# Minibinder variants against a phage tail terminator

The target was the tail terminator from unclassified Caudoviricetes, possibly a single domain of it: MTAPTITAIRENTEDATLGVLPYEIEIRGQFEPSVKVVRTMDLETGSMSVSVQTPVADGKPLLSLSAMDQVARRILPGARVLMSSKAHGAVKRRIYAADSH

The starting minibinder was: SNPLHVEIPEALAREIARARRAGDGETVRRLYLDALAHIRDALLQAVDENPGERGEQAARLRRMLVLAFSSVMAGTARQIARYFRRNHGIELN

Co-folded model of the target and the binder:
Amino acid sequence: MTAPTITAIRENTEDATLGVLPYEIEIRGQFEPSVKVVRTMDLETGSMSVSVQTPVADGKPLLSLSAMDQVARRILPGARVLMSSKAHGAVKRRIYAADSH
Amino acid sequence: SNPLHVEIPEALAREIARARRAGDGETVRRLYLDALAHIRDALLQAVDENPGERGEQAARLRRMLVLAFSSVMAGTARQIARYFRRNHGIELN
């Protein structure tokens, strides 16, 4: 019966003329850690980025590194995908070109 | 946590910027929303293909992602419409 709910929306509307427009949303299910999505759009350059943070259960993220690798390989050709891993106490970042030909 | 960060292709960004300079807000909106839909779909596909040992958790993650992207896409469309109204005097439909 209980569906996940939006627990926060943050968008900066103070300076729409600069064209850099963030949108942040946080989603939470009952008694669950949140999903957070941050989309930042720069209308002057046309760029856009999206960051997705998923909950952790039993010390493991719900969106696994394997699943994220699949996203990176199948997303828009020429997109840059960065992932973080805290293996062995260090943050590792991986950058993929989505076009893996 | 392991955040996933996606930046759209530079070629797409340049196409969007060109449309913006031309005052073509409908193309700007379409291209940004199409990119968001593509990212959403890639994420949902990855979740569906990697249910883990507890399929219930994958299903809940899926629902949270669907809700999040629905909100992000609606907000993005609204922000684009506001930008063109204020900077170009254009009302998007």

All structures and binding outcomes described here were predicted by computation rather than measured.

## H5->S

The binder mutation H5->S left predicted binding essentially unchanged, and the starting design remained the baseline. In the binder's strand, serine kept the backbone hydrogen bond with target L82 but lost histidine's packing there and its hydrogen bond to target S51. Those side-chain contacts appeared dispensable.

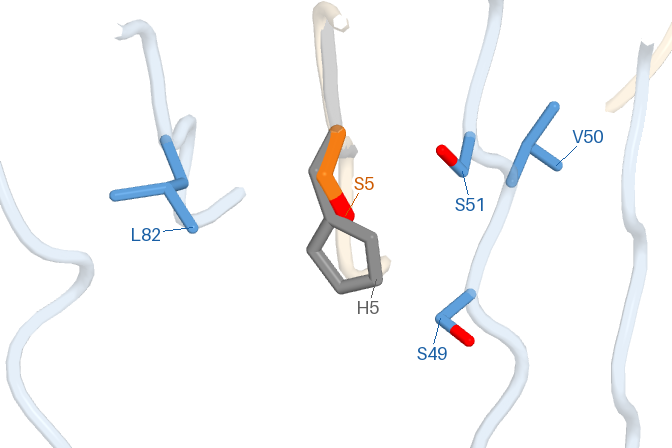
H5->S near target S49, V50, S51 and L82, with the old side chain gray, the new one orange and target residues blue. Here and below, any dashes link polar atoms that lie close in one sampled model; the text follows the consensus of the predictions, so the two can differ.

## L4->H, Y32->M, A68->F and Y83->F

This variant ranked far lower and could not be placed reliably on the target. In the baseline, binder L4 lay against target M68 and V71, Y32 against M41, L43 and M48, A68 against I27, and Y83 against G19 and L43. A polar histidine may have suited its nonpolar site poorly, but no mutation was isolated.

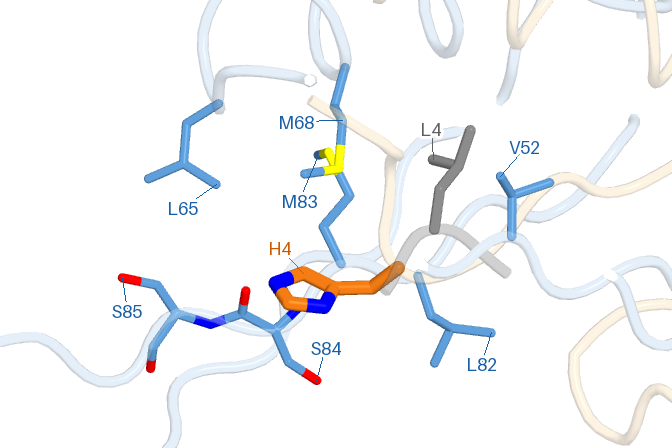
L4->H overlaid on the baseline pose, near target V52, M68 and M83.

## V6->A

Predicted binding was far weaker with V6->A, and no dependable complex emerged. This strand valine had paired with the backbone of target V50 and rested against target I75. Alanine can form the same backbone bonds, so the loss probably reflected its reduced hydrophobic bulk or weaker preference for strands.

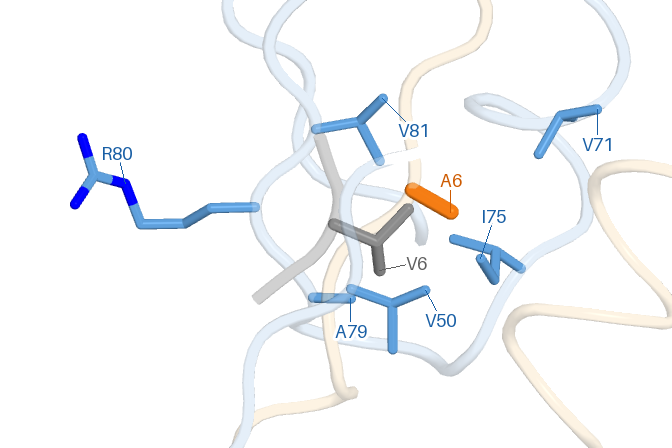
V6->A overlaid on the baseline pose, near target V50, V71 and I75.

## R60->Q

R60->Q was favored by the calculation and became the baseline. In binder helix 3, arginine had formed a salt bridge with target E32. Glutamine instead hydrogen-bonded to the backbone of target T2 and lay against F31, while binder Q57 gained contact with target F31, and binder R63 and L67 with target P4. The shorter, neutral side chain may have let the helix settle closer.

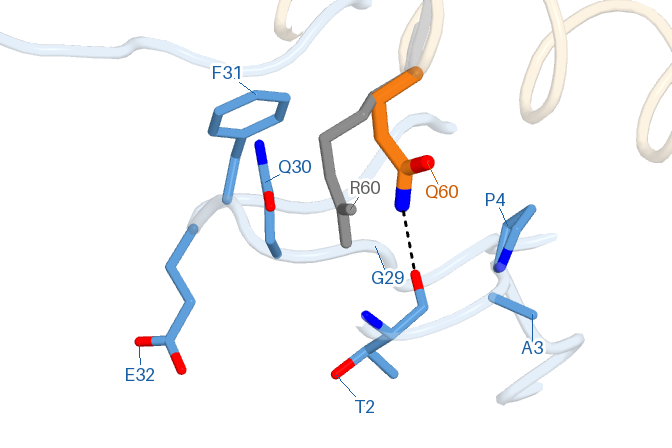
R60->Q with target T2, P4, F31 and E32.

## L43->P

Computed binding fell sharply with L43->P, leaving the binder's placement uncertain. The leucine, in helix 2, had contacted target V71. Proline lacks the amide hydrogen needed within a helix, so it probably disturbed the fold as well as this hydrophobic contact.

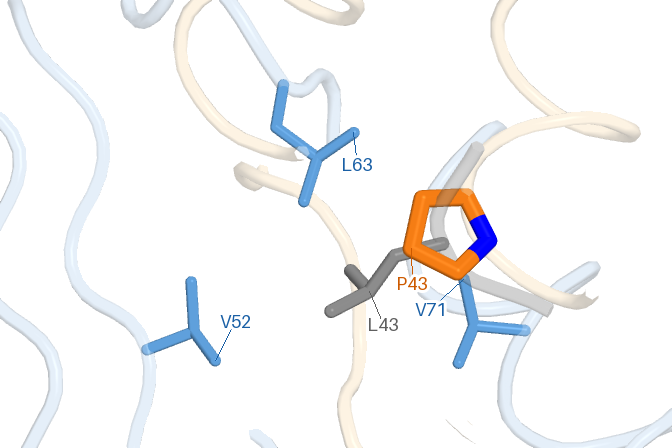
L43->P overlaid on the baseline pose, near target V52, L63 and V71.

## E7->K, A17->K, A46->V and E49->D

The variant ranked about level with the baseline and was not retained. Binder K7 lost the salt bridge to target R80 but kept the backbone pairing. Binder K17 still touched target T45, D49 preserved the salt bridge to target R74, and V46 reached beyond target A67 to Q70 and V71. Either the R80 salt bridge mattered little or added packing offset its loss.

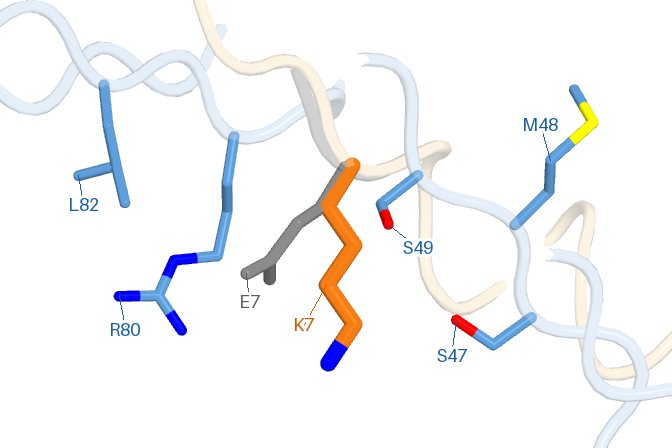
E7->K with target S49, R80 and L82.

## H5->I, A13->Y, Q57->M and L65->N

These mutations were strongly disfavored and gave no reliable binding geometry. Binder A13 had sat against target G46 and S47, where tyrosine may not have fitted. Binder L65 had only grazed the target, so asparagine might instead have destabilized helix 3. Neither effect could be separated from replacing H5, beside target S51 and L82, or Q57, beside target F31 and L62.

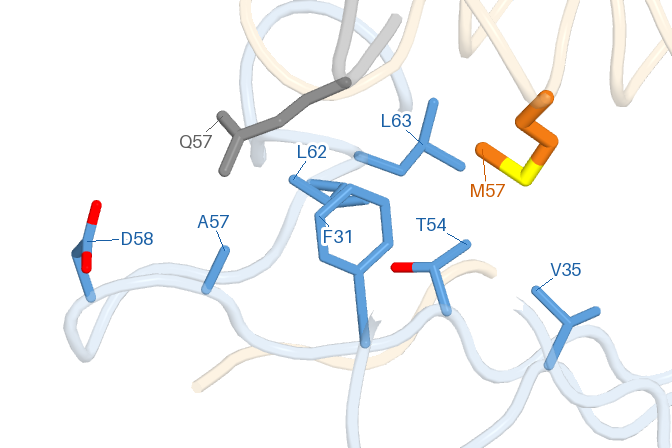
Q57->M overlaid on the baseline pose, near target F31, D58 and L62.

## S1->M, P3->R, H38->E and P51->A

Computed binding went up, and all four mutations entered the baseline. The binder's strand gained backbone hydrogen bonds from M1, N2 and R3 to target K86, T54 and S84, respectively. M1 also packed against target P33, Q53 and K86. Binder E38 kept histidine's contact with target L76, and loop position 51 still made no persistent contact. Removing P3 plausibly freed the backbone for longer strand pairing, although that mutation was not tested alone.

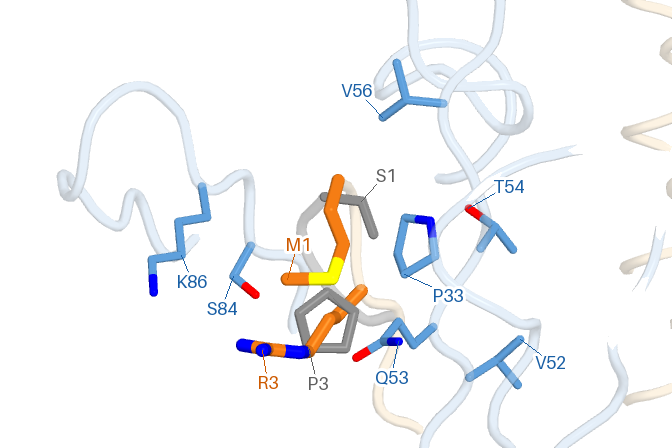
S1->M and P3->R with target P33, Q53, T54, S84 and K86.

## E38->K

E38->K made no appreciable difference to predicted binding, so glutamate stayed. Both side chains reached from helix 2 to target L76, suggesting that this contact was indifferent to the sign of the charge.

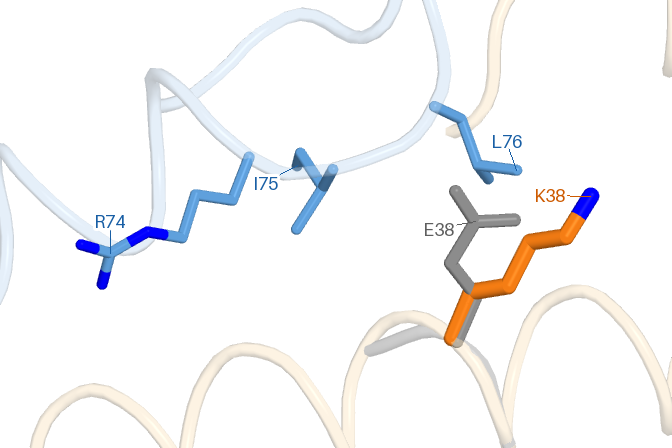
E38->K with target R74, I75 and L76.

## A68->V

A68->V was predicted to impair binding. In helix 3, valine touched target V37 as well as I27, but binder M1, L61 and L67 lost their packing against target K86, T54 and T5, respectively. The larger, branched residue may have displaced a closely fitted helix, and it is also less suited to helices than alanine.

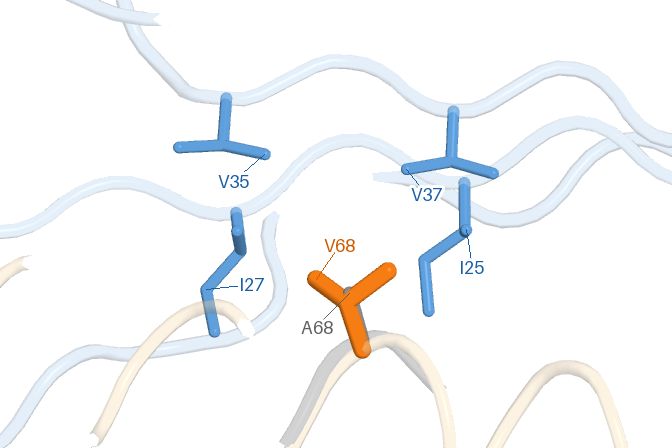
A68->V with target I25, I27, V35 and V37.

## L4->M, I16->V, Q57->R and L67->F

Together these mutations ranked lower. Binder M4 added target V81 to its contacts, and V16 still met target G46. R57 exchanged a hydrogen bond to target D58 for a salt bridge but lost target F31 and A57, while F67 lost target T5. Binder Q60 also lost its bond to target T2. Poorer seating of helix 3 may have outweighed the gains.

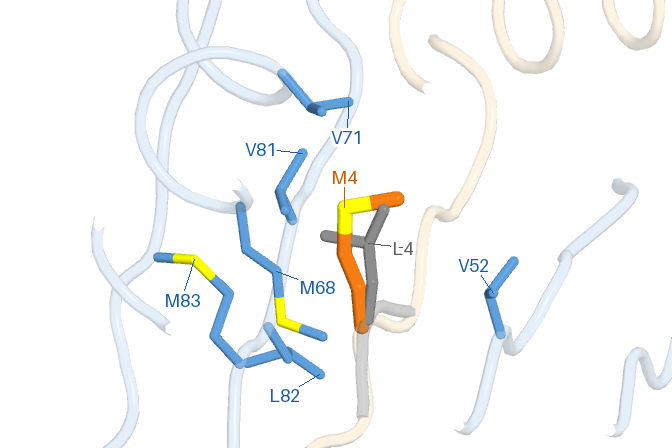
L4->M with target V52, M68, V71 and V81.

## H5->S

On the updated baseline, H5->S again left the ranking about the same and was not kept. This time serine preserved the hydrogen bond to target S51 along with the backbone pairing to target L82. Packing of the histidine ring against L82 again seemed unnecessary.

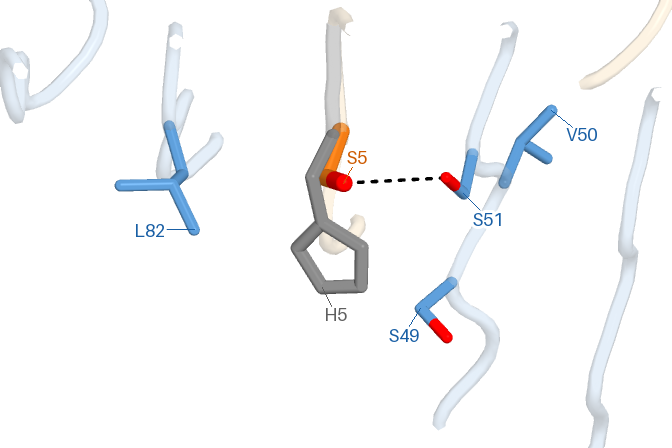
H5->S with target S49, V50, S51 and L82.

## R3->W, R14->L, V28->A and Y83->L

Predicted binding was weaker for this variant. Binder W3 retained the backbone bond with target S84 and spread from target Q53 onto K36, S51 and V52. Binder L83 kept target L43 but traded G19 for L21, and binder positions 14 and 28 had little target contact before or after. The contacts did not clearly explain the decline.

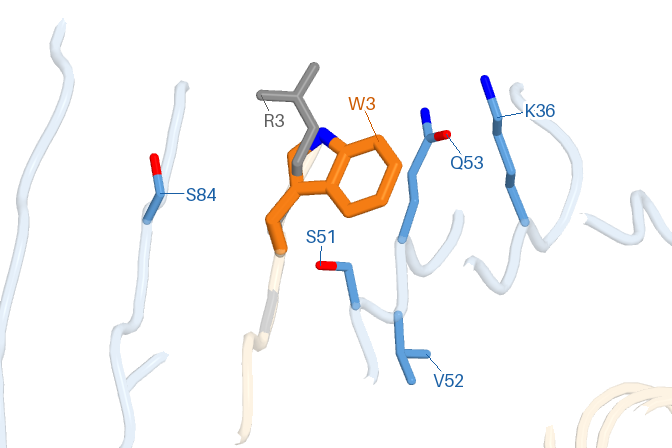
R3->W with target K36, S51, Q53 and S84.

## I16->R, Y32->L, E38->D and M64->Y

The calculation strongly disfavored this combination and produced no trustworthy complex. Leucine could not supply the hydroxyl with which binder Y32 presumably bonded to the backbone of target G46 and S47. Tyrosine may also have crowded the site of binder M64 among target P4, I27, G29 and V35. The changes at I16, beside target G46, and E38, beside target L76, could have contributed too.

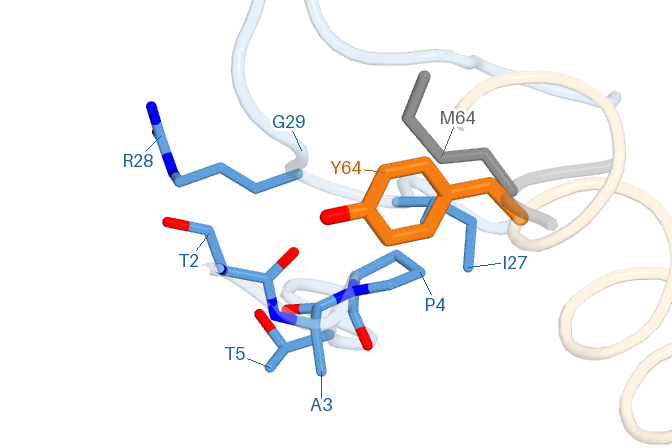
M64->Y overlaid on the baseline pose, near target P4, I27 and G29.

## M1->S, R3->E, R20->T and R63->E

Computed binding held roughly steady, and the baseline stood. Binder S1 and E3 lost packing against target Q53 yet kept their backbone bonds with target K86 and S84. Binder T20 held target L43 but released E44, and E63 still met target P4. This supported the inference that backbone pairing mattered more than these particular side chains at the strand's tip.

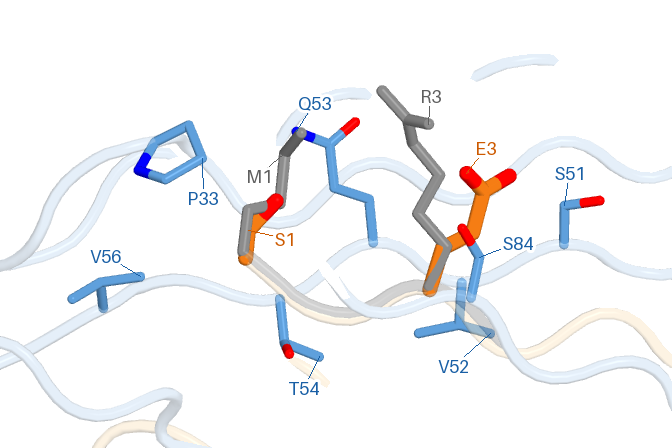
M1->S and R3->E with target P33, Q53 and S84.

## A42->M

A42->M was neither favored nor disfavored and was not adopted. Alanine in helix 2 had scarcely reached the target, whereas methionine lay against target R74 and I75. Neighboring binder residues gained contacts, but M1, Q57 and Q60 lost some, possibly cancelling any benefit.

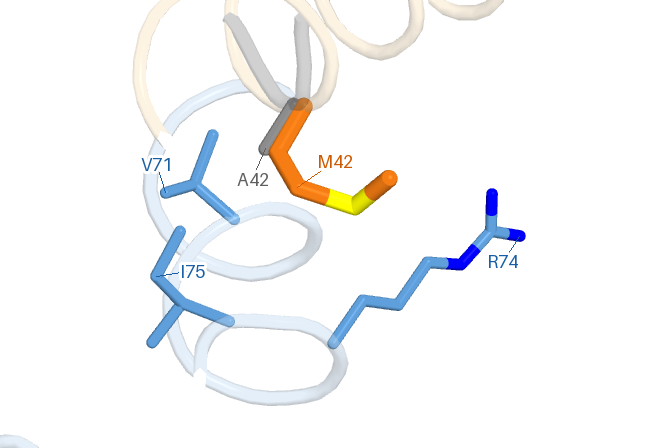
A42->M with target V71, R74 and I75.

## V6->Y, E7->D, A17->T and A68->Y

This variant ranked far below the baseline. Binder Y6 kept its backbone bond with target V50 but shifted from target I75 to A79, and D7 lost both the backbone pairing and the salt bridge with target R80. Binder T17 bonded to the backbone of target T45 and G46, while Y68 spread across target I25, I27 and V37. A disrupted strand and excess bulk at position 68 were both plausible causes.

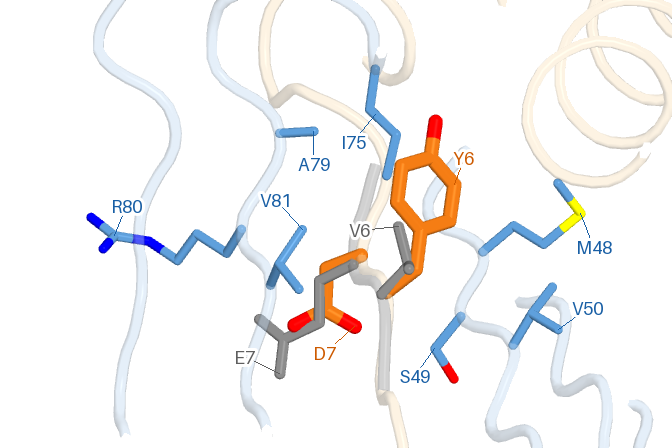
V6->Y and E7->D with target V50, I75, A79 and R80.

## N2->H, H5->Y, L12->W and R54->E

Computed binding went down with these mutations. Binder H2 stayed paired with target T54 but lost asparagine's hydrogen bonds to target L63 and S85. In the binder loop, E54 lost arginine's bonds to the backbone of target A57, K60 and P61, as expected for a carboxylate that cannot donate to carbonyls. New packing by Y5 on target S49 and W12 on target L76 apparently did not compensate.

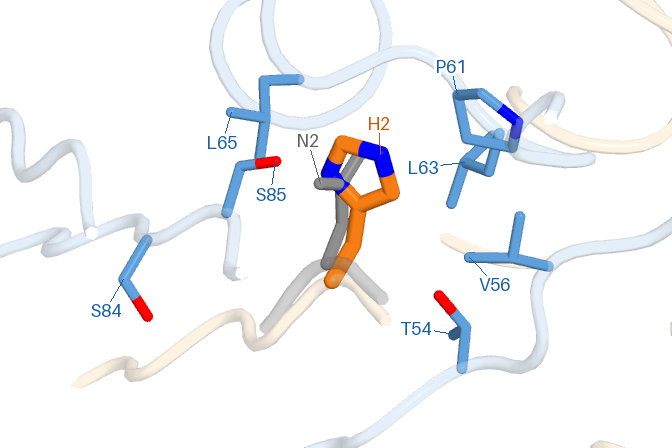
N2->H with target T54, P61, L63, L65 and S85.

## Q60->S

With Q60->S, predicted binding was about the same, and glutamine was retained. Serine lost the bond to target T2 and only brushed target Q30 and F31. The earlier gain from R60->Q therefore probably owed more to removing arginine than to glutamine's own contacts.

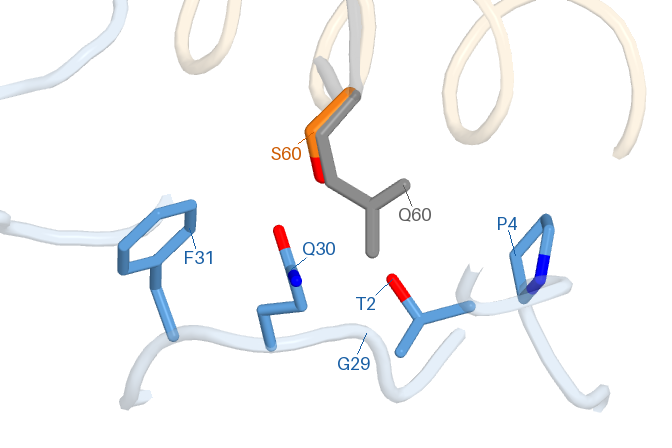
Q60->S with target T2, Q30 and F31.

## The design with S1->M, P3->R, H38->E, P51->A and R60->Q

The best design overall ranked higher than the start and had a confidently predicted interface: MNRLHVEIPEALAREIARARRAGDGETVRRLYLDALAEIRDALLQAVDENAGERGEQAAQLRRMLVLAFSSVMAGTARQIARYFRRNHGIELN

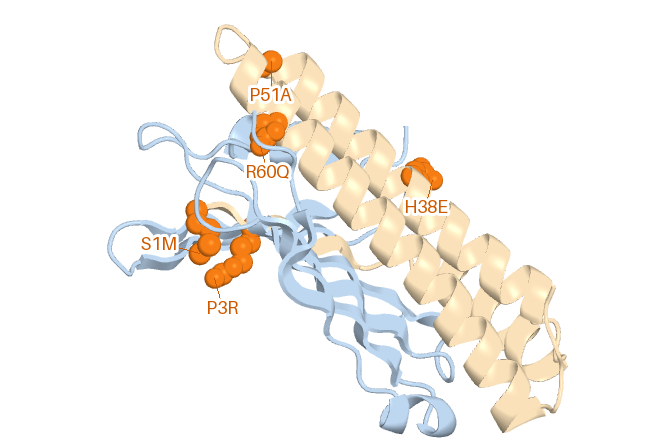
The whole final complex, with the target pale blue, the binder pale orange and side chains that differ from the start as orange spheres.

The predictions favored a binder whose first eight residues paired through the backbone with two target segments, M48 to T54 and R80 to K86. Valine at binder position 6, against target I75, and leucine at 43, against target V71, had the clearest support from single mutations. Combined mutations suggested, less securely, keeping hydrophobic L4 and M64, aromatic Y32, and the hydrogen-bond donors N2 and R54. Along helix 3, the calculation preferred a small alanine at 68, facing target I27, and a neutral polar residue over arginine at 60.

Binder positions 1 and 5 tolerated serine, and 3, 38 and 63 tolerated charge reversal. The predictions argued against shrinking V6, enlarging A68, or placing proline at 43 and probably at 3. Larger side chains often added contacts without improving computed binding.